The binder covers a mostly helical surface on a DUF726 domain-containing protein from Enterobacterales. One helix supplies most of it, with small and hydrophobic side chains set among charged ones, while a second helical segment and nearby loops complete the site.

Target sequence: MYAYNLVKNKYNLIEIELYNEKAKGMPVVIAPGFLTYNDKSWAIKLSKVIKSPIIFVNWQSSNSNELLKKSIIPIVSGLAMPQLSVNIPINVIMMIKKVWDECSQDSYHAGDRLACFLNDVWDEDDRAIFLGHSLGVRIITGAMSRLNNKNICSSVSIAGAMPREYYEINLKLCKDYKSIEHINIYNDKDRVLQLLYKLGEWEFKNKPIGLSESSLGNVKNINLNLGHLSCFSNENFIRFISGYYMQKRAEYYASNKI

The starting nanobody: EVQLVESGGGLVQAGGSLRLFCAASGFTVSDEHMAWLRQAPGKRREWVALINIFGDTYYADSVKDRFTISRDNAKNTVSLQMNSLKPEDTAIYFCARLGPSGYDLWGQGTQVTVSS

The predicted pose of the binder on its target:
Amino acid sequence: MYAYNLVKNKYNLIEIELYNEKAKGMPVVIAPGFLTYNDKSWAIKLSKVIKSPIIFVNWQSSNSNELLKKSIIPIVSGLAMPQLSVNIPINVIMMIKKVWDECSQDSYHAGDRLACFLNDVWDEDDRAIFLGHSLGVRIITGAMSRLNNKNICSSVSIAGAMPREYYEINLKLCKDYKSIEHINIYNDKDRVLQLLYKLGEWEFKNKPIGLSESSLGNVKNINLNLGHLSCFSNENFIRFISGYYMQKRAEYYASNKI
Amino acid sequence: EVQLVESGGGLVQAGGSLRLFCAASGFTVSDEHMAWLRQAPGKRREWVALINIFGDTYYADSVKDRFTISRDNAKNTVSLQMNSLKPEDTAIYFCARLGPSGYDLWGQGTQVTVSS
Repeated sequence: MYAYNLVKNKYNLIEIELYNEKAKGMPVVIAPGFLTYNDKSWAIKLSKVIKSPIIFVNWQSSNSNELLKKSIIPIVSGLAMPQLSVNIPINVIMMIKKVWDECSQDSYHAGDRLACFLNDVWDEDDRAIFLGHSLGVRIITGAMSRLNNKNICSSVSIAGAMPREYYEINLKLCKDYKSIEHINIYNDKDRVLQLLYKLGEWEFKNKPIGLSESSLGNVKNINLNLGHLSCFSNENFIRFISGYYMQKRAEYYASNKI
Repeated sequence: EVQLVESGGGLVQAGGSLRLFCAASGFTVSDEHMAWLRQAPGKRREWVALINIFGDTYYADSVKDRFTISRDNAKNTVSLQMNSLKPEDTAIYFCARLGPSGYDLWGQGTQVTVSS
């Protein structure tokens, strides 16, 4: 039995949920986003294909924020539709901004908690692939930048709700940065991300990584026209992620002696 | 007994084609992730192609669109069709099974030599 069981720490920001917990192989760490924080469907789908441990990071703000998050999902989805002409009441805008600000702060702290957990349970021989969606990209890159060992095989940023510059800084802080390849899956037409980022991050001058390319040589940028909230219901996308995992596993063990 | 035996290697001119075969015994290839790897003299061993348990195929960038991995479940074999061969494709080619913790079964390898 691996030490990936439910993490109860002094911060109520993360809960670790394990899939394939008894399986051997390279684990996959998954951090969901702001509006997908309870969507475990992609972890379930991947666990059936990959046959390796999956570490799902369930990161939650306070219980009151959960009810607010559920209330704003239909609003944000509707506002992203290009044919809607709406006057948004200022109190709705302020509600969305408040929830975004709290989740953004929580994602930073959740990344630190994840790093603490992984540093406690991993050693020099452990390797993993990290997947982050939306605000979850802040969680995985924050955690990766704080790992004590060379534990990173690769990462995949999906619609990352993180300033491009901070994404790049966190990757540069990773152990063995020069030998790690990453994927940035972005959609420059992601209207949900455009709306949320503009409302919550209006003071930042640069685009989030989920709307743009990284200039780092070790980041492969892939522009996919996927819905921000629906990408994980797309079976071709799930097969792409599982194929990438299998390819990185095959490459890693080809050059490393067993 | 569980083993992999490669065949089909040889000498071929640049631009030519060659097909490698990997016969498996003691297990069913369609139940496993199967790969081809290669090692040129003085270089590290590198992954070439993978066919997963669902039949999906993946290729290293250096061989993409030139090589095709496939399997024949009736004969319990994995094949690598190599087209448009280049001198830099010269290597010993290995068939291997990819387990959860790395490659856990290897063939002896078959030599492929591409002359200019």

Each chain is numbered sequentially, without antibody numbering. All structures and outcomes here come from computational predictions assessed at the interface, and none is measured. Each mutant is made from the best design so far, called the working design.

## Two tyrosines

Following Y58W+Y103S, how does the binder compare with the starting design? It is predicted to bind far worse. The binder's Tyr58 rests on target Gly243, while Tyr103 lies against target Ala250, Tyr253 and Ala254 and hydrogen-bonds to the Ala250 backbone. The mutant cannot be placed reliably. Losing the Tyr103 ring is a plausible cause, but the substitutions cannot be separated.

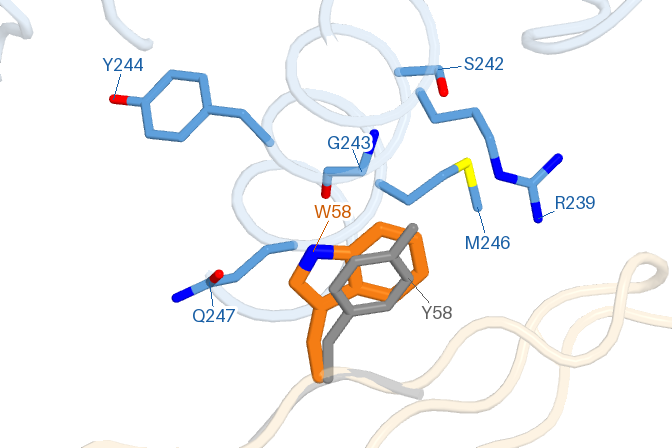
Y58W laid onto the earlier pose, with the old side chain gray, the new one orange and target residues, including Gly243 and Gln247, blue. Throughout, dashed lines are the polar contacts of just the one model drawn; the discussion ignores those that don't recur across predictions.

## Proline 100

Assuming P100I were built, would it beat the working design? Probably not; it is predicted to fall short. In CDR3, Pro100 sits against target Lys24, whereas isoleucine only grazes Lys24 and surrounding residues. The compact, rigid proline may suit this spot better.

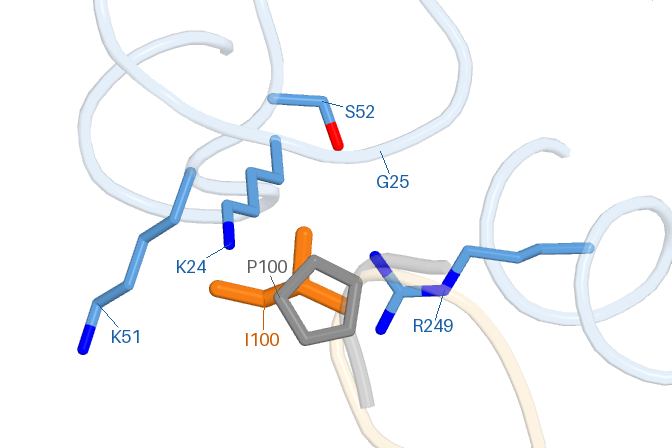
P100I among target Lys24, Gly25, Lys51, Ser52 and Arg249.

## Positions 52 and 99

Would you rate N52F+G99P positive, negative or null for predicted affinity? Positive, most likely, and this mutant becomes the working design. In CDR2, Asn52 has no consistent partner, but Phe52 meets target Val49, Ser242 and Met246. In CDR3, Pro99 gives up glycine's backbone hydrogen bond to target Arg249, and Pro100 shifts from target Lys24 to Arg249. Covering a largely hydrophobic patch may explain the gain, though a stiffer loop could also contribute.

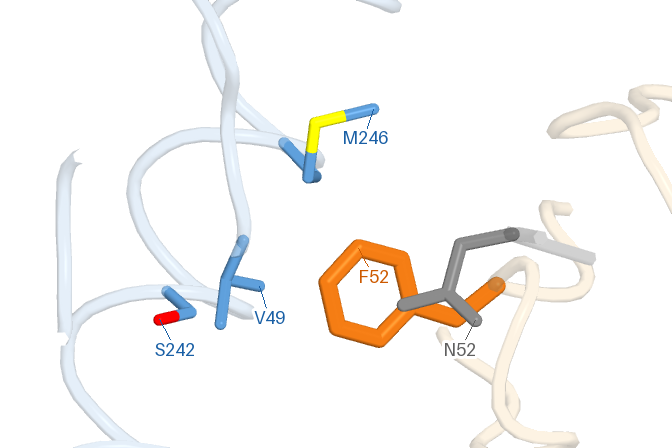
N52F beside target Val49, Ser242 and Met246.

## Positions 54 and 101

How does the binder fare after F54P+S101I? Its predicted binding is worse. Pro54 loses the contact that Phe54 makes with target Val49, and Ile101, like serine, merely brushes target Lys24, Gly25 and Tyr253. Packing against target Ser242 and Arg249 also diminishes, and a new salt bridge from binder Asp61 to target Lys220 apparently fails to compensate.

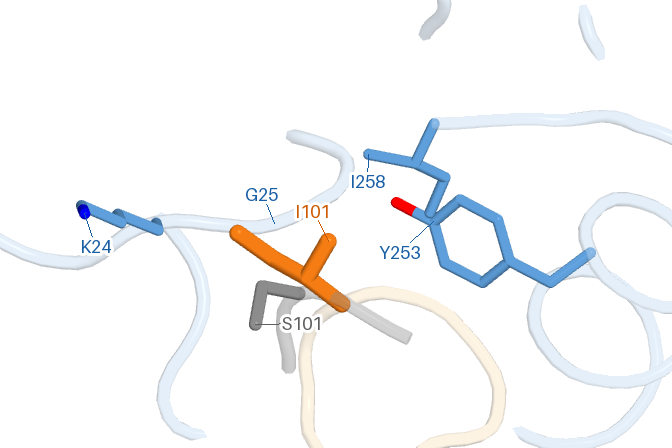
S101I with target Lys24, Gly25, Tyr253 and Ile258.

## Tyrosine 59

Would Y59L outdo the working design? Probably not; it is expected to bind less well. The binder's Tyr59 only skims target Gln247, and leucine finds no lasting contact. So small a change at the interface does not explain the result.

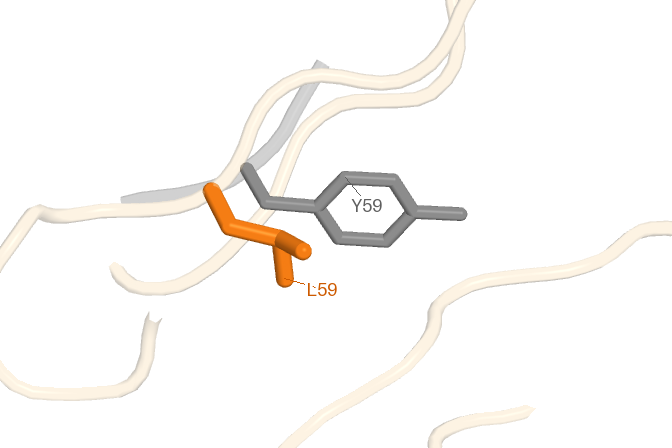
Y59L, with no target residue near enough to be drawn.

## Aspartate 56

Is D56G positive, negative or null for affinity? Strongly negative, the prediction says. In CDR2, Asp56 forms a salt bridge with target Arg239. Glycine removes the charge, and the mutant has no dependable placement. The charge pair probably matters, although glycine may also loosen the loop.

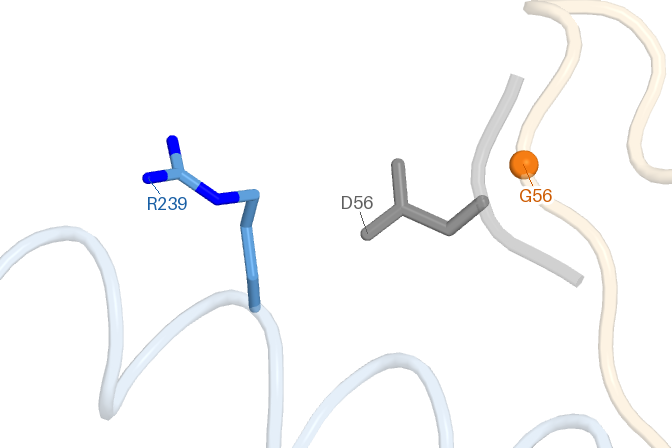
D56G next to target Arg239.

## Tyrosine 58

With Y58R, how does binding compare? It is computed to be worse. The binder's Arg58 still lies on target Gly243, but other binder residues lose packing against target Val49, Ser242 and Arg249, even as Asp61 gains a salt bridge to target Lys220. A flat ring may cover the exposed glycine better than a flexible, charged chain does.

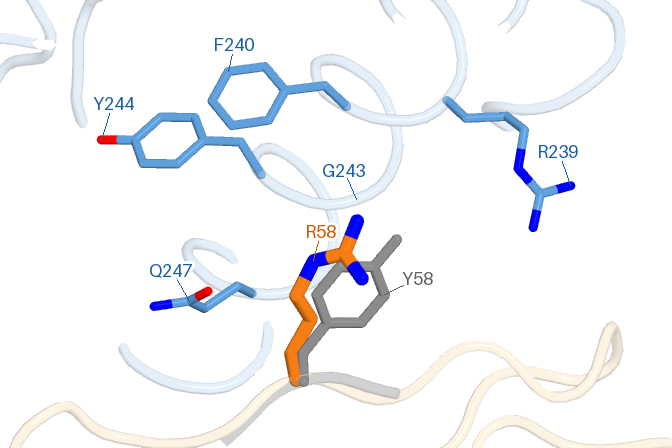
Y58R with target Arg239, Gly243 and Gln247.

## Positions 50 and 100

If we built L50F+P100L, would it beat the working design? Probably not; it is predicted to fall far short. The binder's Leu50 contacts target Met246, and Pro100 rests against target Lys51 and Arg249. No trustworthy arrangement emerges for the mutant. Replacing Pro100 has already proved costly, but crowding by Phe50 is also possible.

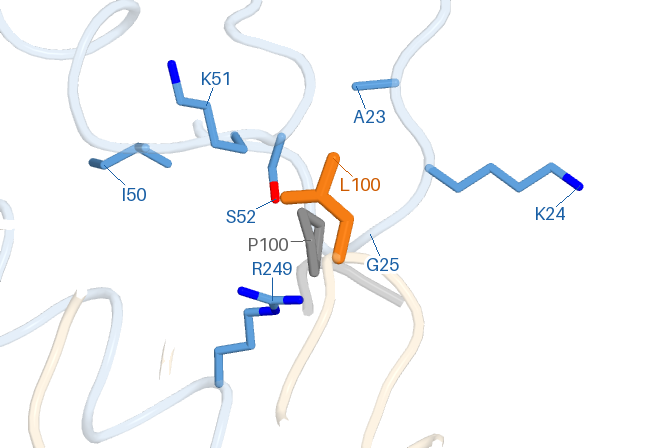
P100L amid target Lys24, Lys51 and Arg249.

## Positions 58 and 99

Should we expect Y58K+P99G to raise affinity, lower it or leave it alone? Lower it sharply, by the prediction. The binder loses the ring over target Gly243 and a proline that only brushes target Arg249, and its position becomes uncertain. Lysine may share arginine's drawbacks at 58, while restoring Gly99 may make CDR3 more mobile.

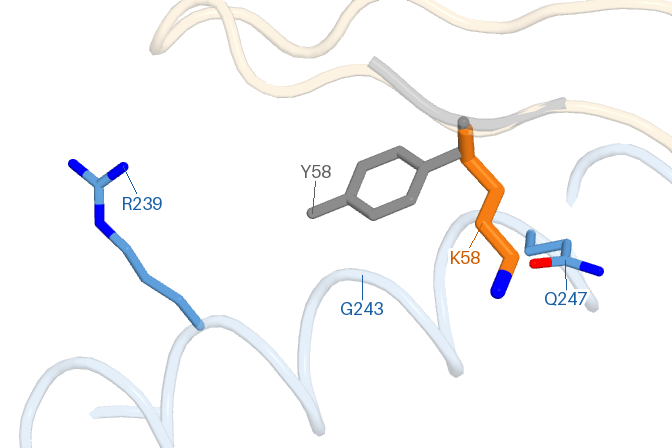
Y58K laid onto the earlier pose, with target Arg239, Gly243 and Gln247.

## Serine 101

Following S101P, where does the binder stand? It is predicted to bind comparably, so the working design keeps Ser101. Where serine makes glancing contact, proline settles against target Lys24, Tyr253 and Ile258, and its backbone hydrogen-bonds to target Arg249. However, other binder residues lose packing on target Val49, Ser242 and Arg249, and binder Asp61 nears the like-charged target Glu181. Gains and losses seem to cancel.

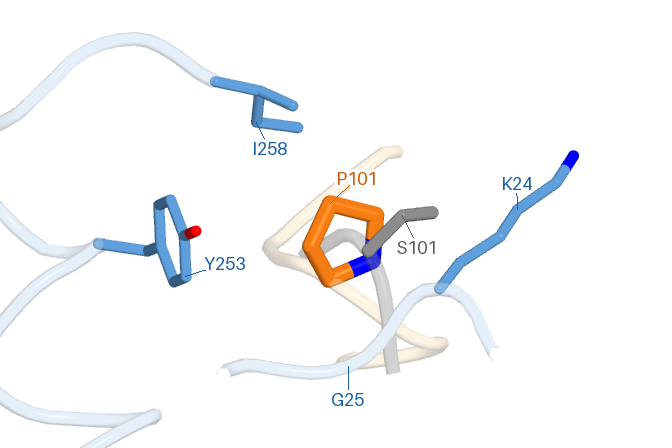
S101P with target Lys24, Gly25, Tyr253 and Ile258.

## Positions 98 and 100

Could L98W+P100T surpass the working design? Probably not; its modelled binding is much worse. The binder's Leu98 fits against target Arg249 and Ala250, with Pro100 against Lys51 and Arg249. The mutant cannot be positioned with confidence. Tryptophan may be too bulky here, and losing proline may add to the cost.

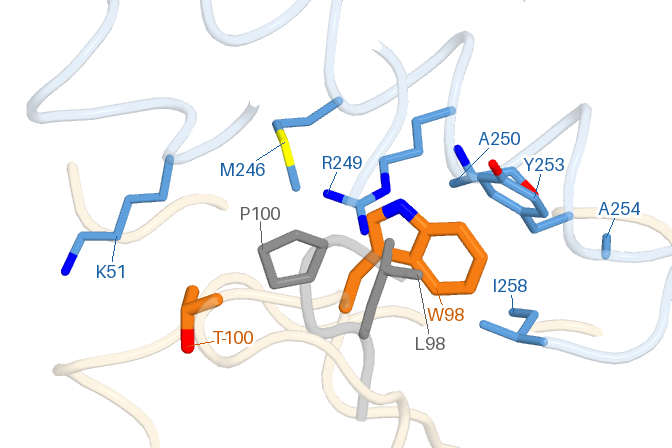
L98W+P100T with target Lys51, Met246, Arg249 and Ala250.

## Histidine 33

How would you rate H33Y for predicted affinity: positive, negative or null? Most likely positive, and it joins N52F+G99P in the working design. In CDR1, His33 leans on target Met246. Tyrosine keeps that contact and adds a hydrogen bond to the backbone of target Val49, so its longer reach probably accounts for the gain.

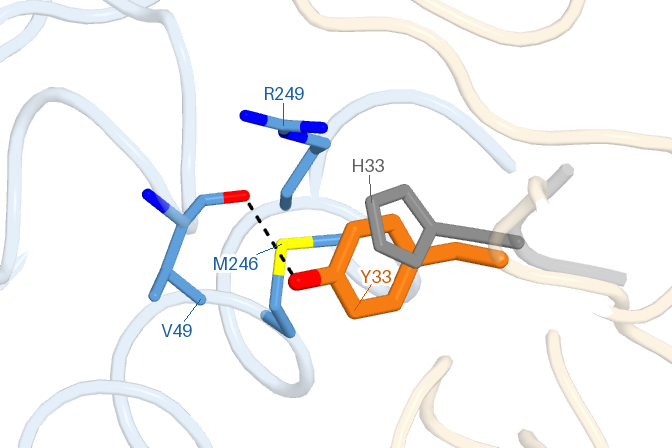
H33Y beside target Val49, Met246 and Arg249.

## Positions 58 and 99 again

After Y58D+P99Q, how does the binder compare? It is predicted to bind far worse. The binder's Tyr58 now covers target Gly243 and Gln247, and aspartate retains only Gln247. Gln99, like proline, hardly reaches target Arg249. Binder Phe52 also loses target Val49 and Ser242, and Leu98 loses target Met246. Thinner packing is a likely cause, though neither substitution can be singled out.

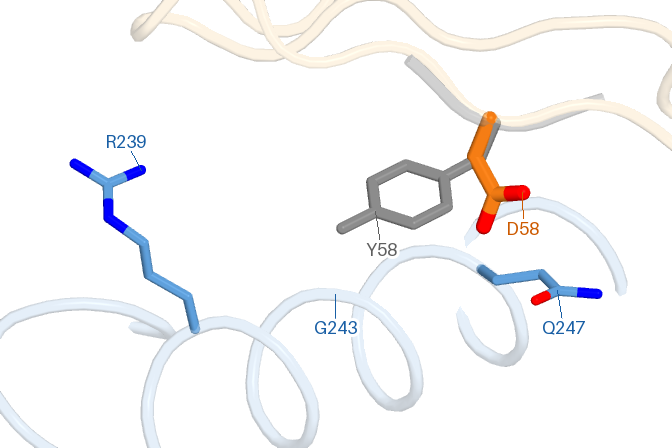
Y58D with target Arg239, Gly243 and Gln247.

## Two phenylalanines

Supposing S101F+Y103F were made, would it come out ahead? Probably not; predicted binding falls far behind, with no reliable placement. Phe103 keeps a ring but lacks the hydroxyl for hydrogen bonding to the backbone of target Ala250. Phe101 adds bulk where serine skims target Lys24, Gly25 and Tyr253. Either could be responsible.

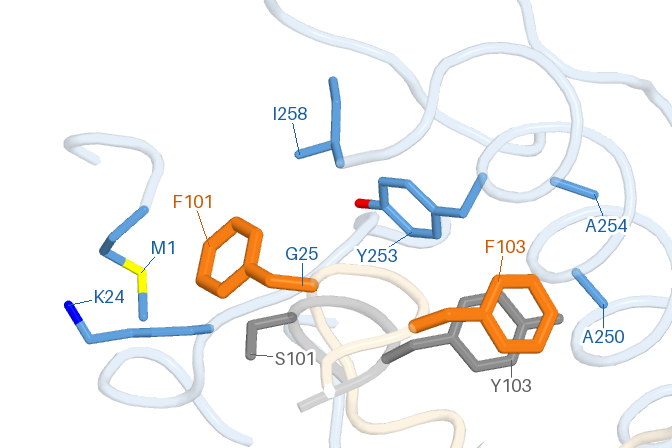
S101F+Y103F with target Lys24, Ala250, Tyr253 and Ala254.

## Phenylalanine 54

Does F54W count as positive, negative or null for predicted affinity? Null, most likely, and the binder keeps Phe54. Both rings rest against target Val49 and Arg239, so the larger one seems to add nothing useful.

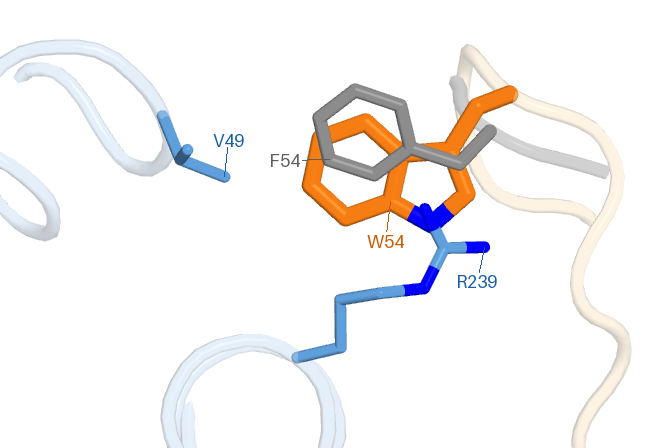
F54W beside target Val49 and Arg239.

## Leucine 98

Following L98I, how does the binder measure up? It is expected to bind far worse. The binder's Leu98 nestles against target Met246, Arg249 and Ala250, and its backbone hydrogen-bonds to Arg249. The mutant yields no convincing pose. Isoleucine is the same size but branches nearer the backbone, which suggests that shape matters here.

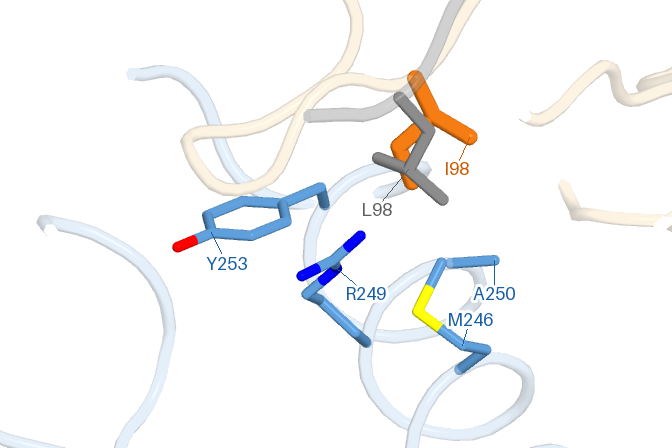
L98I with target Met246, Arg249, Ala250 and Tyr253.

## What this target wants

The best design carries H33Y+N52F+G99P. It is predicted to bind far better than the start, with moderate confidence in the modelled interface.

Its sequence: EVQLVESGGGLVQAGGSLRLFCAASGFTVSDEYMAWLRQAPGKRREWVALIFIFGDTYYADSVKDRFTISRDNAKNTVSLQMNSLKPEDTAIYFCARLPPSGYDLWGQGTQVTVSS

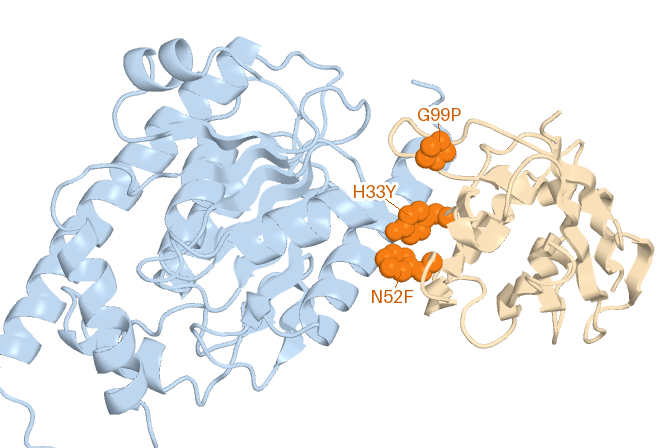
The whole final complex, with the target pale blue, the binder pale orange and the side chains of H33Y+N52F+G99P as orange spheres.

The predictions favor aromatic and hydrophobic cover over target Val49 and Met246, supplied by binder Tyr33, Leu50, Phe52 and Phe54, with Tyr33 also bonding to the target backbone. Tryptophan serves about equally at 54. Nearby, they favor an acidic Asp56 facing target Arg239 and the Tyr58 ring over target Gly243.

In CDR3, they favor leucine at 98 and proline at 100, both against target Arg249, while Tyr103 packs and hydrogen-bonds farther along the helix. Framework Leu37, Arg44, Arg45 and Trp47 meet that end of the site but are untested. The evidence for Phe52, Pro99, Leu50 and Tyr103 comes only from paired substitutions.

The predictions argue against removing Asp56, putting a charge at 58, replacing Tyr59 with leucine, or placing isoleucine at 98 or 100. They favor new contacts that leave the existing packing around target Val49 and Met246 intact.